# Mutating a minibinder against ABC-three component system middle component 2

The binder covers a largely helical surface of this bacterial protein, where aromatic and aliphatic side chains lie among charged ones, next to a polar loop.

Target sequence: MNNNGLFNSLFEMELRTLLLLSVDVKNPYAIERIVALDFISCYAADFSLPHGNLHGENNYKYGEISNRRLLVQQAVKALVLKGLVNVVIGRGYLFSISEQGKMFIKKLENTYAKDYKTIAKAAVKKYRKDSDEEVLALIQYFSLKSLKG

Starting binder, 92 residues: MLTDIEIKERQIENAEELIENPEEIPSDPIERLNALIDAMGPSYAALFLSQPANSRLFDLKDEDLAAFRAAAVEAFEERVEELEEEIEELEA

Predicted complex (target, then binder):
Amino acid sequence: MNNNGLFNSLFEMELRTLLLLSVDVKNPYAIERIVALDFISCYAADFSLPHGNLHGENNYKYGEISNRRLLVQQAVKALVLKGLVNVVIGRGYLFSISEQGKMFIKKLENTYAKDYKTIAKAAVKKYRKDSDEEVLALIQYFSLKSLKG
Amino acid sequence: MLTDIEIKERQIENAEELIENPEEIPSDPIERLNALIDAMGPSYAALFLSQPANSRLFDLKDEDLAAFRAAAVEAFEERVEELEEEIEELEA
């Protein structure tokens, strides 16, 4: 379903998902990891990364996590159908950027895309040794903390 | 990393250049997307592209490109006004 809110349209999620997968081409991701790392990349300051929050300050950002998962699923499906993302079978369905996706991202050189990639590289590096479950749990933990704060 | 105000000021600068020089909106589809995002951010670029007349990002003919550029300039003009208001609110 179309989401007309800022930063949550299907088109935007397709772009961010492709950018995220482009910074870690060797490690296919499950949907859960894409959701978590995209969220961390958009709100990096909350996760002690040196970058600011790419989407600005939003007191309700953690309340959108479940809707974000559905949107990521739709975005990944659209990217696979477009040939920009490959499905990899492992312990479930995993996703990685295709050669055509890499060619697309190589030309996507706007300032937002450059900033997202820089932040995403840092997020991927920081959480490389954490399981999908551990990274998702971190986001859930910060979500509970933000509701009290 | 740029502040929220600096991001908005960059978007205004980029948009105003394209308003004054619409022919600088690229003919290449991905470069057009770069220009849209730099001028008004990813959310408003996505909103612009969600309109049926503008959604053919990758299939425009030369005569359709002129219409695309005219529609984009109108969107940029509207977005610049909004960005200026948003900056005033952040500075207040």

All structures and outcomes here are computed predictions, unverified by measurement. Every mutation is in the binder, and each mutant is built from and compared with the incumbent, the best design so far.

## Alanine 39 to serine, proline 42 to leucine

Introducing this pair leaves predicted affinity about the same, and the starting design remains the incumbent. Position 39 makes no steady contact as either residue. In helix 3, Leu42 keeps proline's contact with target Tyr112 and adds Glu12. However, the binder shifts and its Ala46 leaves target Phe11, which may offset the gain.

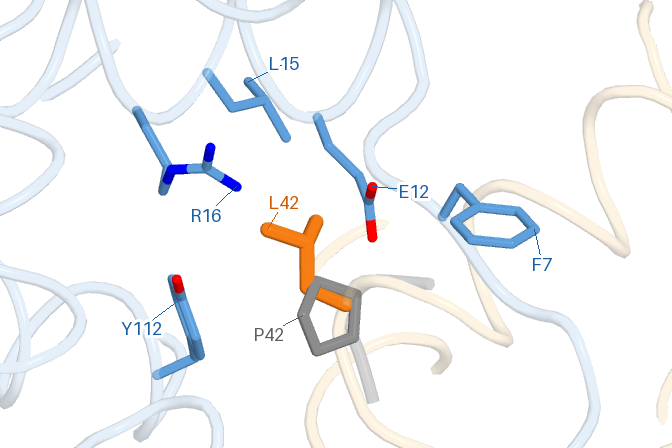
Proline 42 to leucine near target Glu12 and Tyr112, with the old side chain gray, the new one orange and target residues blue. Dashes in these pictures mark polar contacts in a single prediction; the text follows the consensus of the predictions, so the two can differ.

## Isoleucine 7 to arginine, glutamate 31 to aspartate, proline 42 to leucine, phenylalanine 58 to threonine

The predicted affinity class is improved, and this mutant becomes the incumbent. Leu42 now reaches target Leu15 and Arg16 as well as Glu12 and Tyr112, while Arg7 meets target Leu54. Asp31 and Thr58 sit clear of the target, giving up a faint touch on Lys107 and packing against Phe104, respectively. Binder Leu57 gains target Phe11, though binder Asp28 loses its salt bridge to target Lys107. Leucine's broader packing plausibly helps, but it brought no gain in the previous mutant, so it cannot take sole credit.

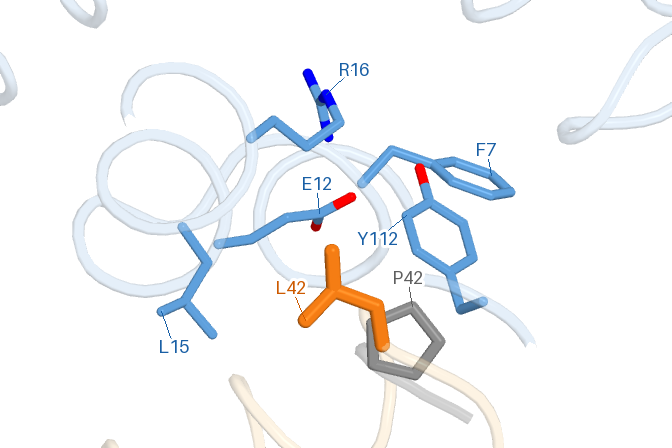
Proline 42 to leucine amid target Glu12, Leu15, Arg16 and Tyr112.

## Methionine 1 to valine, arginine 7 to methionine, aspartate 38 to threonine, leucine 47 to methionine

Modelled target engagement is greatly reduced. Val1 drops methionine's packing on target His51, Asp115 and Ile119, and Met7 only grazes the surface. In helix 2, Thr38 loses aspartate's hydrogen bond to the backbone of target Thr111. New contacts, including a backbone hydrogen bond from Met47 to target Asn8, apparently fail to compensate.

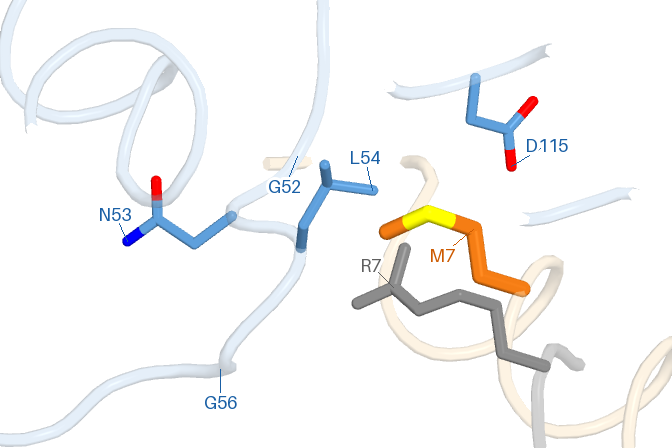
Arginine 7 to methionine near target Asn53, Leu54 and Asp115.

## Aspartate 64 to isoleucine, leucine 65 to glycine

Introducing these mutations sharply lowers predicted affinity. Neither helix 4 position holds a target contact before or after, so contacts do not explain the result. The binder does shift, perhaps because glycine weakens the helix and removes a side chain supporting the fold.

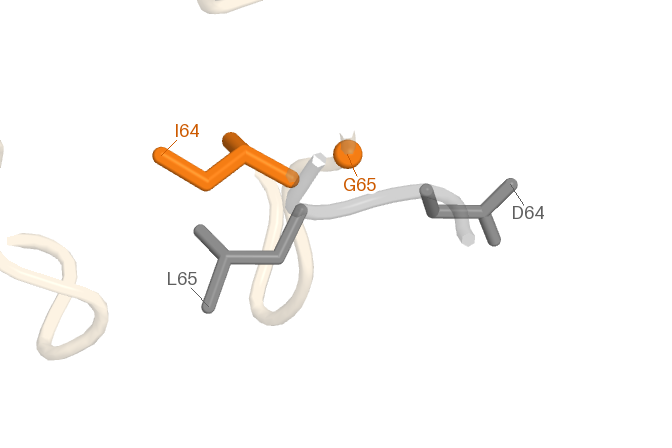
Aspartate 64 to isoleucine and leucine 65 to glycine, with no target residue close enough to draw.

## Isoleucine 30 to valine, asparagine 34 to lysine, isoleucine 37 to methionine, leucine 42 to lysine

The predicted affinity class is severely compromised, and the binder has no reliable placement. In the incumbent, Ile30 rests on target Phe104 and Lys107, and Ile37 on Asn110. Asn34 hydrogen-bonds to the target backbone at Lys107, Glu109 and Asn110. Its amide both donates and accepts hydrogen bonds, which lysine's side chain cannot match. Lys42 may also put positive charge beside target Arg16.

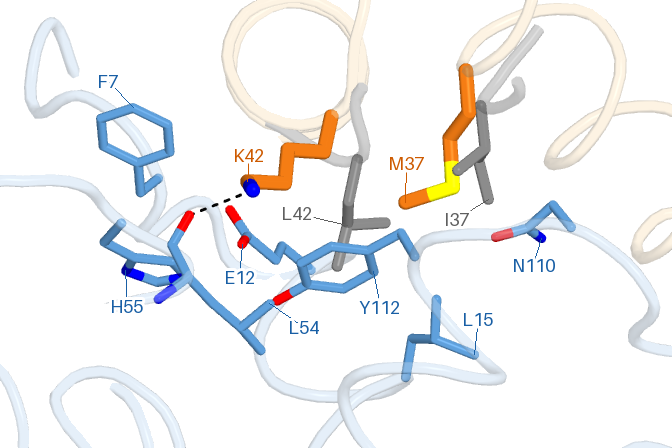
Leucine 42 to lysine and isoleucine 37 to methionine near target Glu12, Leu15, Asn110 and Tyr112.

## Leucine 42 to histidine, tyrosine 44 to valine

Computed engagement falls far below the incumbent's. His42 touches the same target residues as leucine, while Val44 loses tyrosine's contact with target Leu6. The polar ring may suit this site poorly, or valine's weak helix preference may unsettle helix 3.

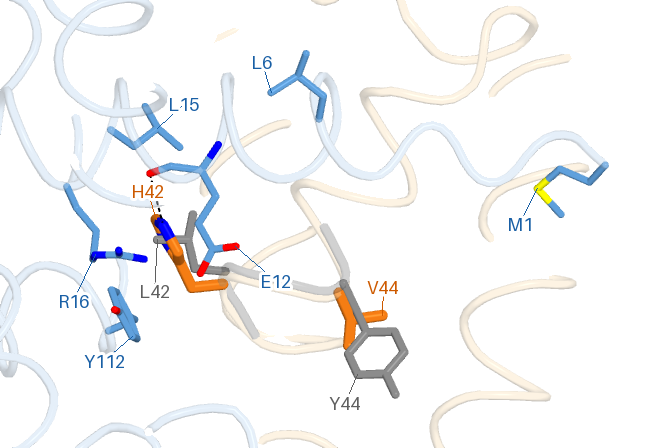
Leucine 42 to histidine and tyrosine 44 to valine near target Leu6, Glu12, Leu15 and Tyr112.

## Isoleucine 30 to leucine, asparagine 34 to aspartate, isoleucine 37 to serine, serine 43 to proline

Introducing this set greatly lowers predicted affinity and leaves the binding mode uncertain. Asp34 lacks the amide that can donate hydrogen bonds to the target loop, and Ser37 offers less packing surface. Pro43 removes the hydroxyl available to target Glu12. Any of these could contribute.

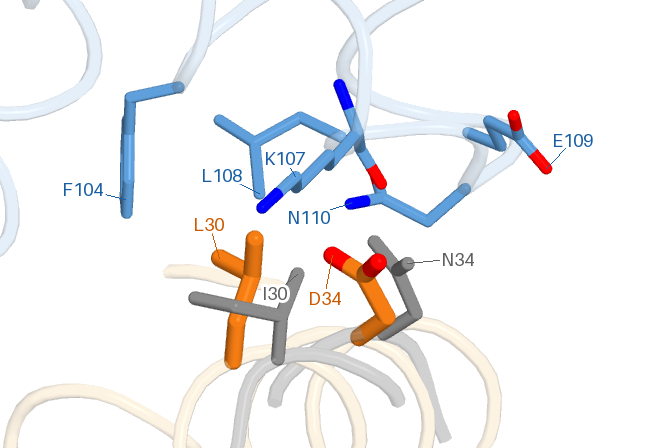
Asparagine 34 to aspartate and isoleucine 30 to leucine, laid onto the earlier design's pose, beside target Phe104, Lys107 and Asn110.

## Leucine 33 to histidine, aspartate 38 to leucine, leucine 42 to phenylalanine, tyrosine 44 to leucine

The modelled affinity class is badly compromised, with no dependable complex. Leu33 normally packs against target Phe11 and Leu108, a greasy site that probably disfavors histidine. Leu38 cannot reproduce aspartate's hydrogen bonding to target Thr111, and Phe42 may be too bulky.

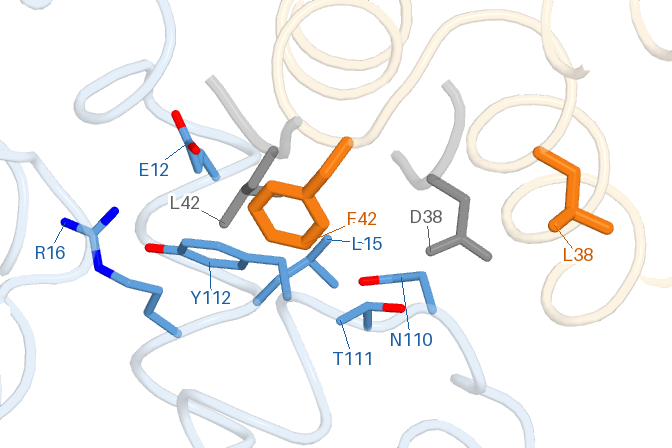
Leucine 42 to phenylalanine and aspartate 38 to leucine near target Arg16, Thr111 and Tyr112.

## Isoleucine 37 to leucine, aspartate 38 to tyrosine

Predicted engagement is strongly reduced, and the model cannot place the binder with confidence. Both original residues lie against target Asn110. Replacing the small carboxylate with a large ring looks more disruptive, although leucine's different branching may matter too.

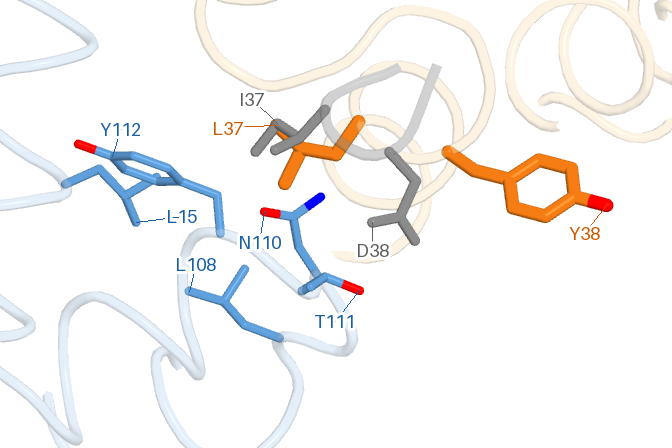
Isoleucine 37 to leucine and aspartate 38 to tyrosine beside target Asn110 and Thr111.

## Leucine 49 to phenylalanine, phenylalanine 76 to methionine

Introducing this pair raises predicted affinity, and the mutant becomes the incumbent. Phe49, in helix 3, packs against target Phe11 as leucine did, and its ring may cover that aromatic neighbor better. Position 76, in helix 4, stays off the interface, but an effect through the fold cannot be excluded.

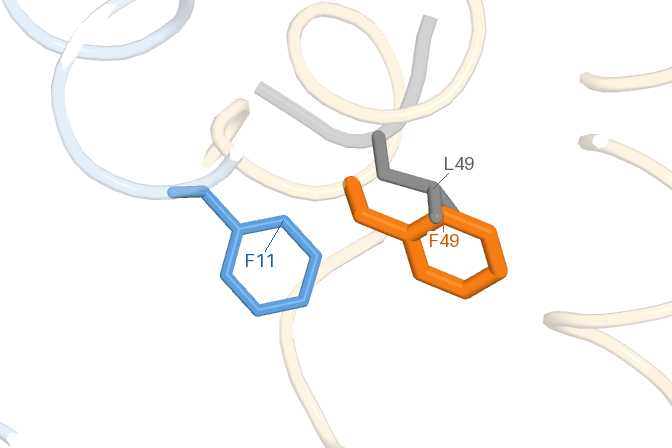
Leucine 49 to phenylalanine beside target Phe11.

## Arginine 7 to isoleucine, leucine 42 to proline

The predicted affinity class is heavily compromised. Both mutations restore starting residues. Pro42 keeps only target Tyr112, giving up Glu12, Leu15 and Arg16, while Ile7 loses arginine's faint contacts with target Asn53 and Asp115. This supports the value of Leu42 and Arg7 together without separating them.

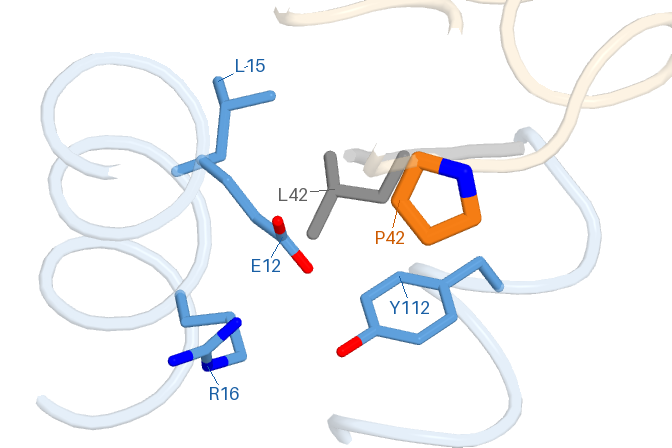
Leucine 42 to proline amid target Glu12, Leu15, Arg16 and Tyr112.

## Arginine 7 to proline, aspartate 38 to serine, serine 50 to proline, leucine 57 to phenylalanine

Modelled engagement drops steeply, and no trustworthy pose emerges. The prolines fall in helices 1 and 3 and may distort them. Ser38 may be too short to bond with target Thr111, and Phe57 adds bulk where leucine met target Phe11.

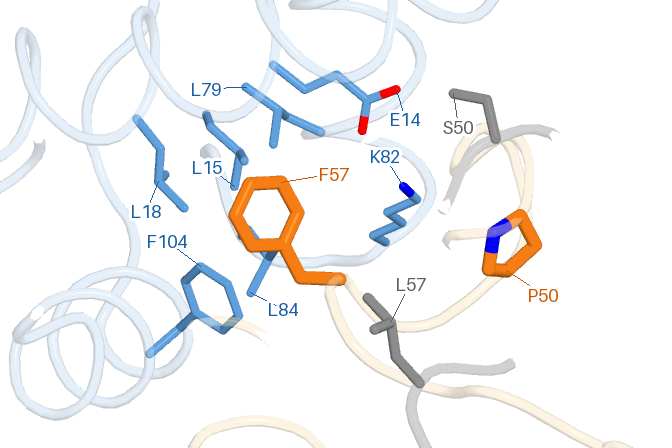
Leucine 57 to phenylalanine and serine 50 to proline, laid onto the earlier design's pose, near target Leu15 and Phe104.

## Aspartate 38 to isoleucine, leucine 57 to isoleucine

Introducing these isoleucines greatly lowers predicted affinity and leaves the binder's position unresolved. Ile38 has no polar side-chain group for target Thr111, a likely cost. Ile57, in a loop, could also fit target Phe11 less well.

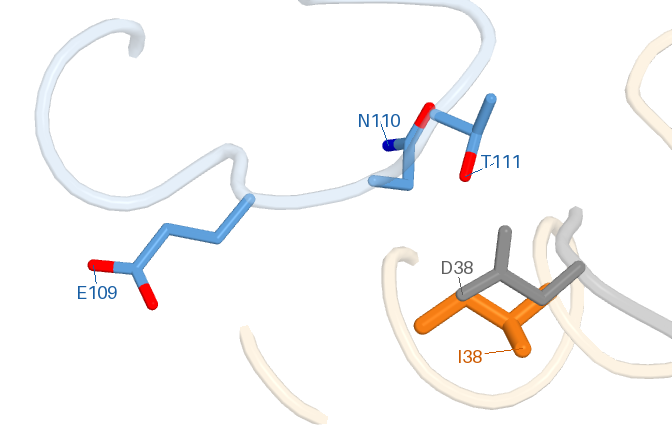
Aspartate 38 to isoleucine beside target Glu109, Asn110 and Thr111.

## Leucine 33 to glutamine, glutamate 82 to lysine

The computed affinity class is severely compromised. Gln33 keeps target Phe11 but loses Leu108, while position 82 remains away from the interface. The binder shifts, its Leu42 leaving target Arg16 and its Leu57 leaving target Phe11. A polar amide in this hydrophobic patch is the likelier cause.

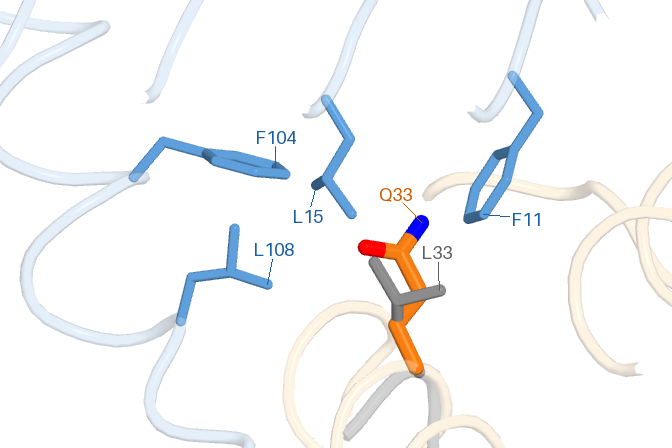
Leucine 33 to glutamine near target Phe11 and Leu108.

## Leucine 2 to histidine, arginine 7 to phenylalanine, isoleucine 30 to leucine, leucine 33 to isoleucine

Predicted engagement is much reduced. His2 and Phe7 make no steady contact, and Leu30 preserves isoleucine's partners. Ile33, like glutamine, loses target Leu108, suggesting that shape matters here as well as hydrophobicity. Binder Met1 also releases target Thr118 and Ile119.

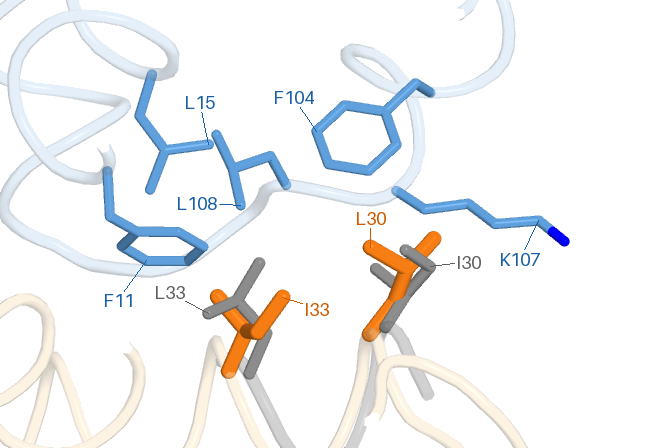
Isoleucine 30 to leucine and leucine 33 to isoleucine near target Phe11, Phe104 and Leu108.

## Isoleucine 37 to valine, leucine 42 to isoleucine, alanine 46 to asparagine, serine 50 to glutamate

Introducing this set sharply lowers predicted affinity, and the binder shifts. Val37 keeps target Asn110, but Ile42 loses target Leu15 and Arg16, and Asn46 loses target Glu12. Glu50 only brushes target Ser9. Isoleucine's earlier branching and the added bulk at position 46 may unseat helix 3.

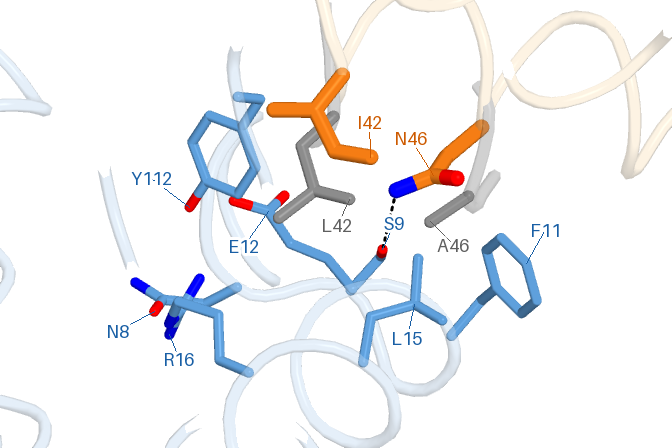
Leucine 42 to isoleucine and alanine 46 to asparagine near target Phe11, Glu12, Leu15 and Arg16.

## Threonine 3 to methionine, serine 43 to aspartate

The predicted affinity class is compromised. Asp43 loses serine's hydrogen bond to target Glu12 and may repel its like charge. Met3 gains target His51, but binder Met1 lets go of target Asp115, Thr118 and Ile119, so either mutation could be responsible.

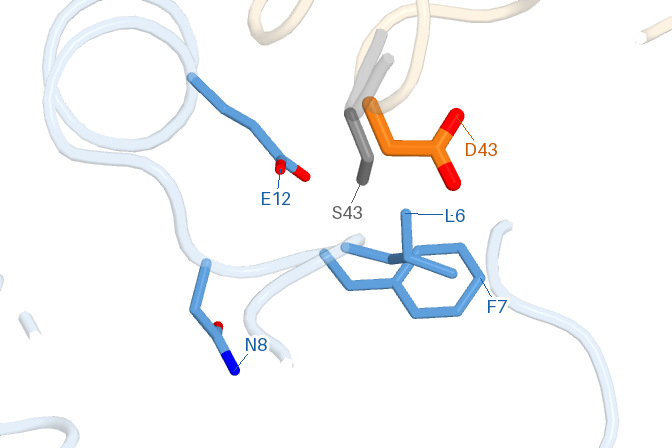
Serine 43 to aspartate near target Phe7 and Glu12.

## What the target wants from a binder

The best design overall carries Arg7, Asp31, Leu42, Phe49, Thr58 and Met76. It is predicted to bind better than the starting design, with a confidently modelled interface.

Final sequence: MLTDIERKERQIENAEELIENPEEIPSDPIDRLNALIDAMGLSYAALFFSQPANSRLTDLKDEDLAAFRAAAVEAMEERVEELEEEIEELEA

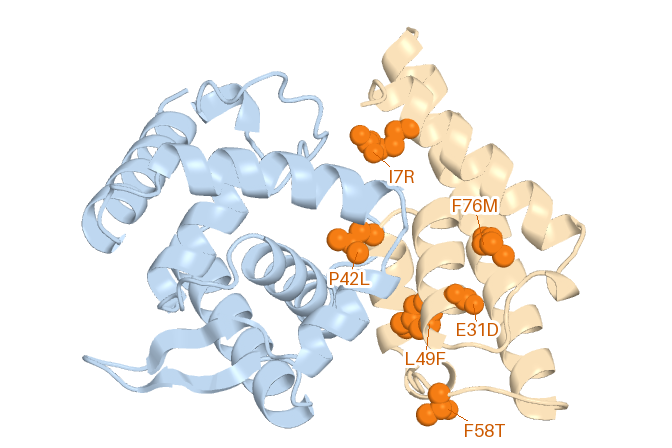
The final complex, with the target pale blue, the binder pale orange and side chains that differ from the start as orange spheres.

The predictions favor hydrophobic cover for target Phe11 from binder Leu33, Ala46, Phe49 and Leu57, with Leu33 also reaching target Leu108. Binder Ile30 covers target Phe104, Ile37 rests on target Asn110, and Met1 lies against target Asp115, Thr118 and Ile119. Leucine is the favored residue at position 42, where it spans target Glu12, Leu15, Arg16 and Tyr112, in designs that also carry Arg7.

Polar sites appear to need compact hydrogen-bonding partners: Asn34 for the target backbone around Lys107 to Asn110, Asp38 for target Thr111, and Ser43 for target Glu12. Every mutant replacing Asn34 or Asp38 is predicted to bind far more weakly, though always with other mutations present.

The predictions argue against polar or beta-branched residues at positions 33 and 42, negative charge beside target Glu12, and new prolines or glycines within helices, even away from the interface.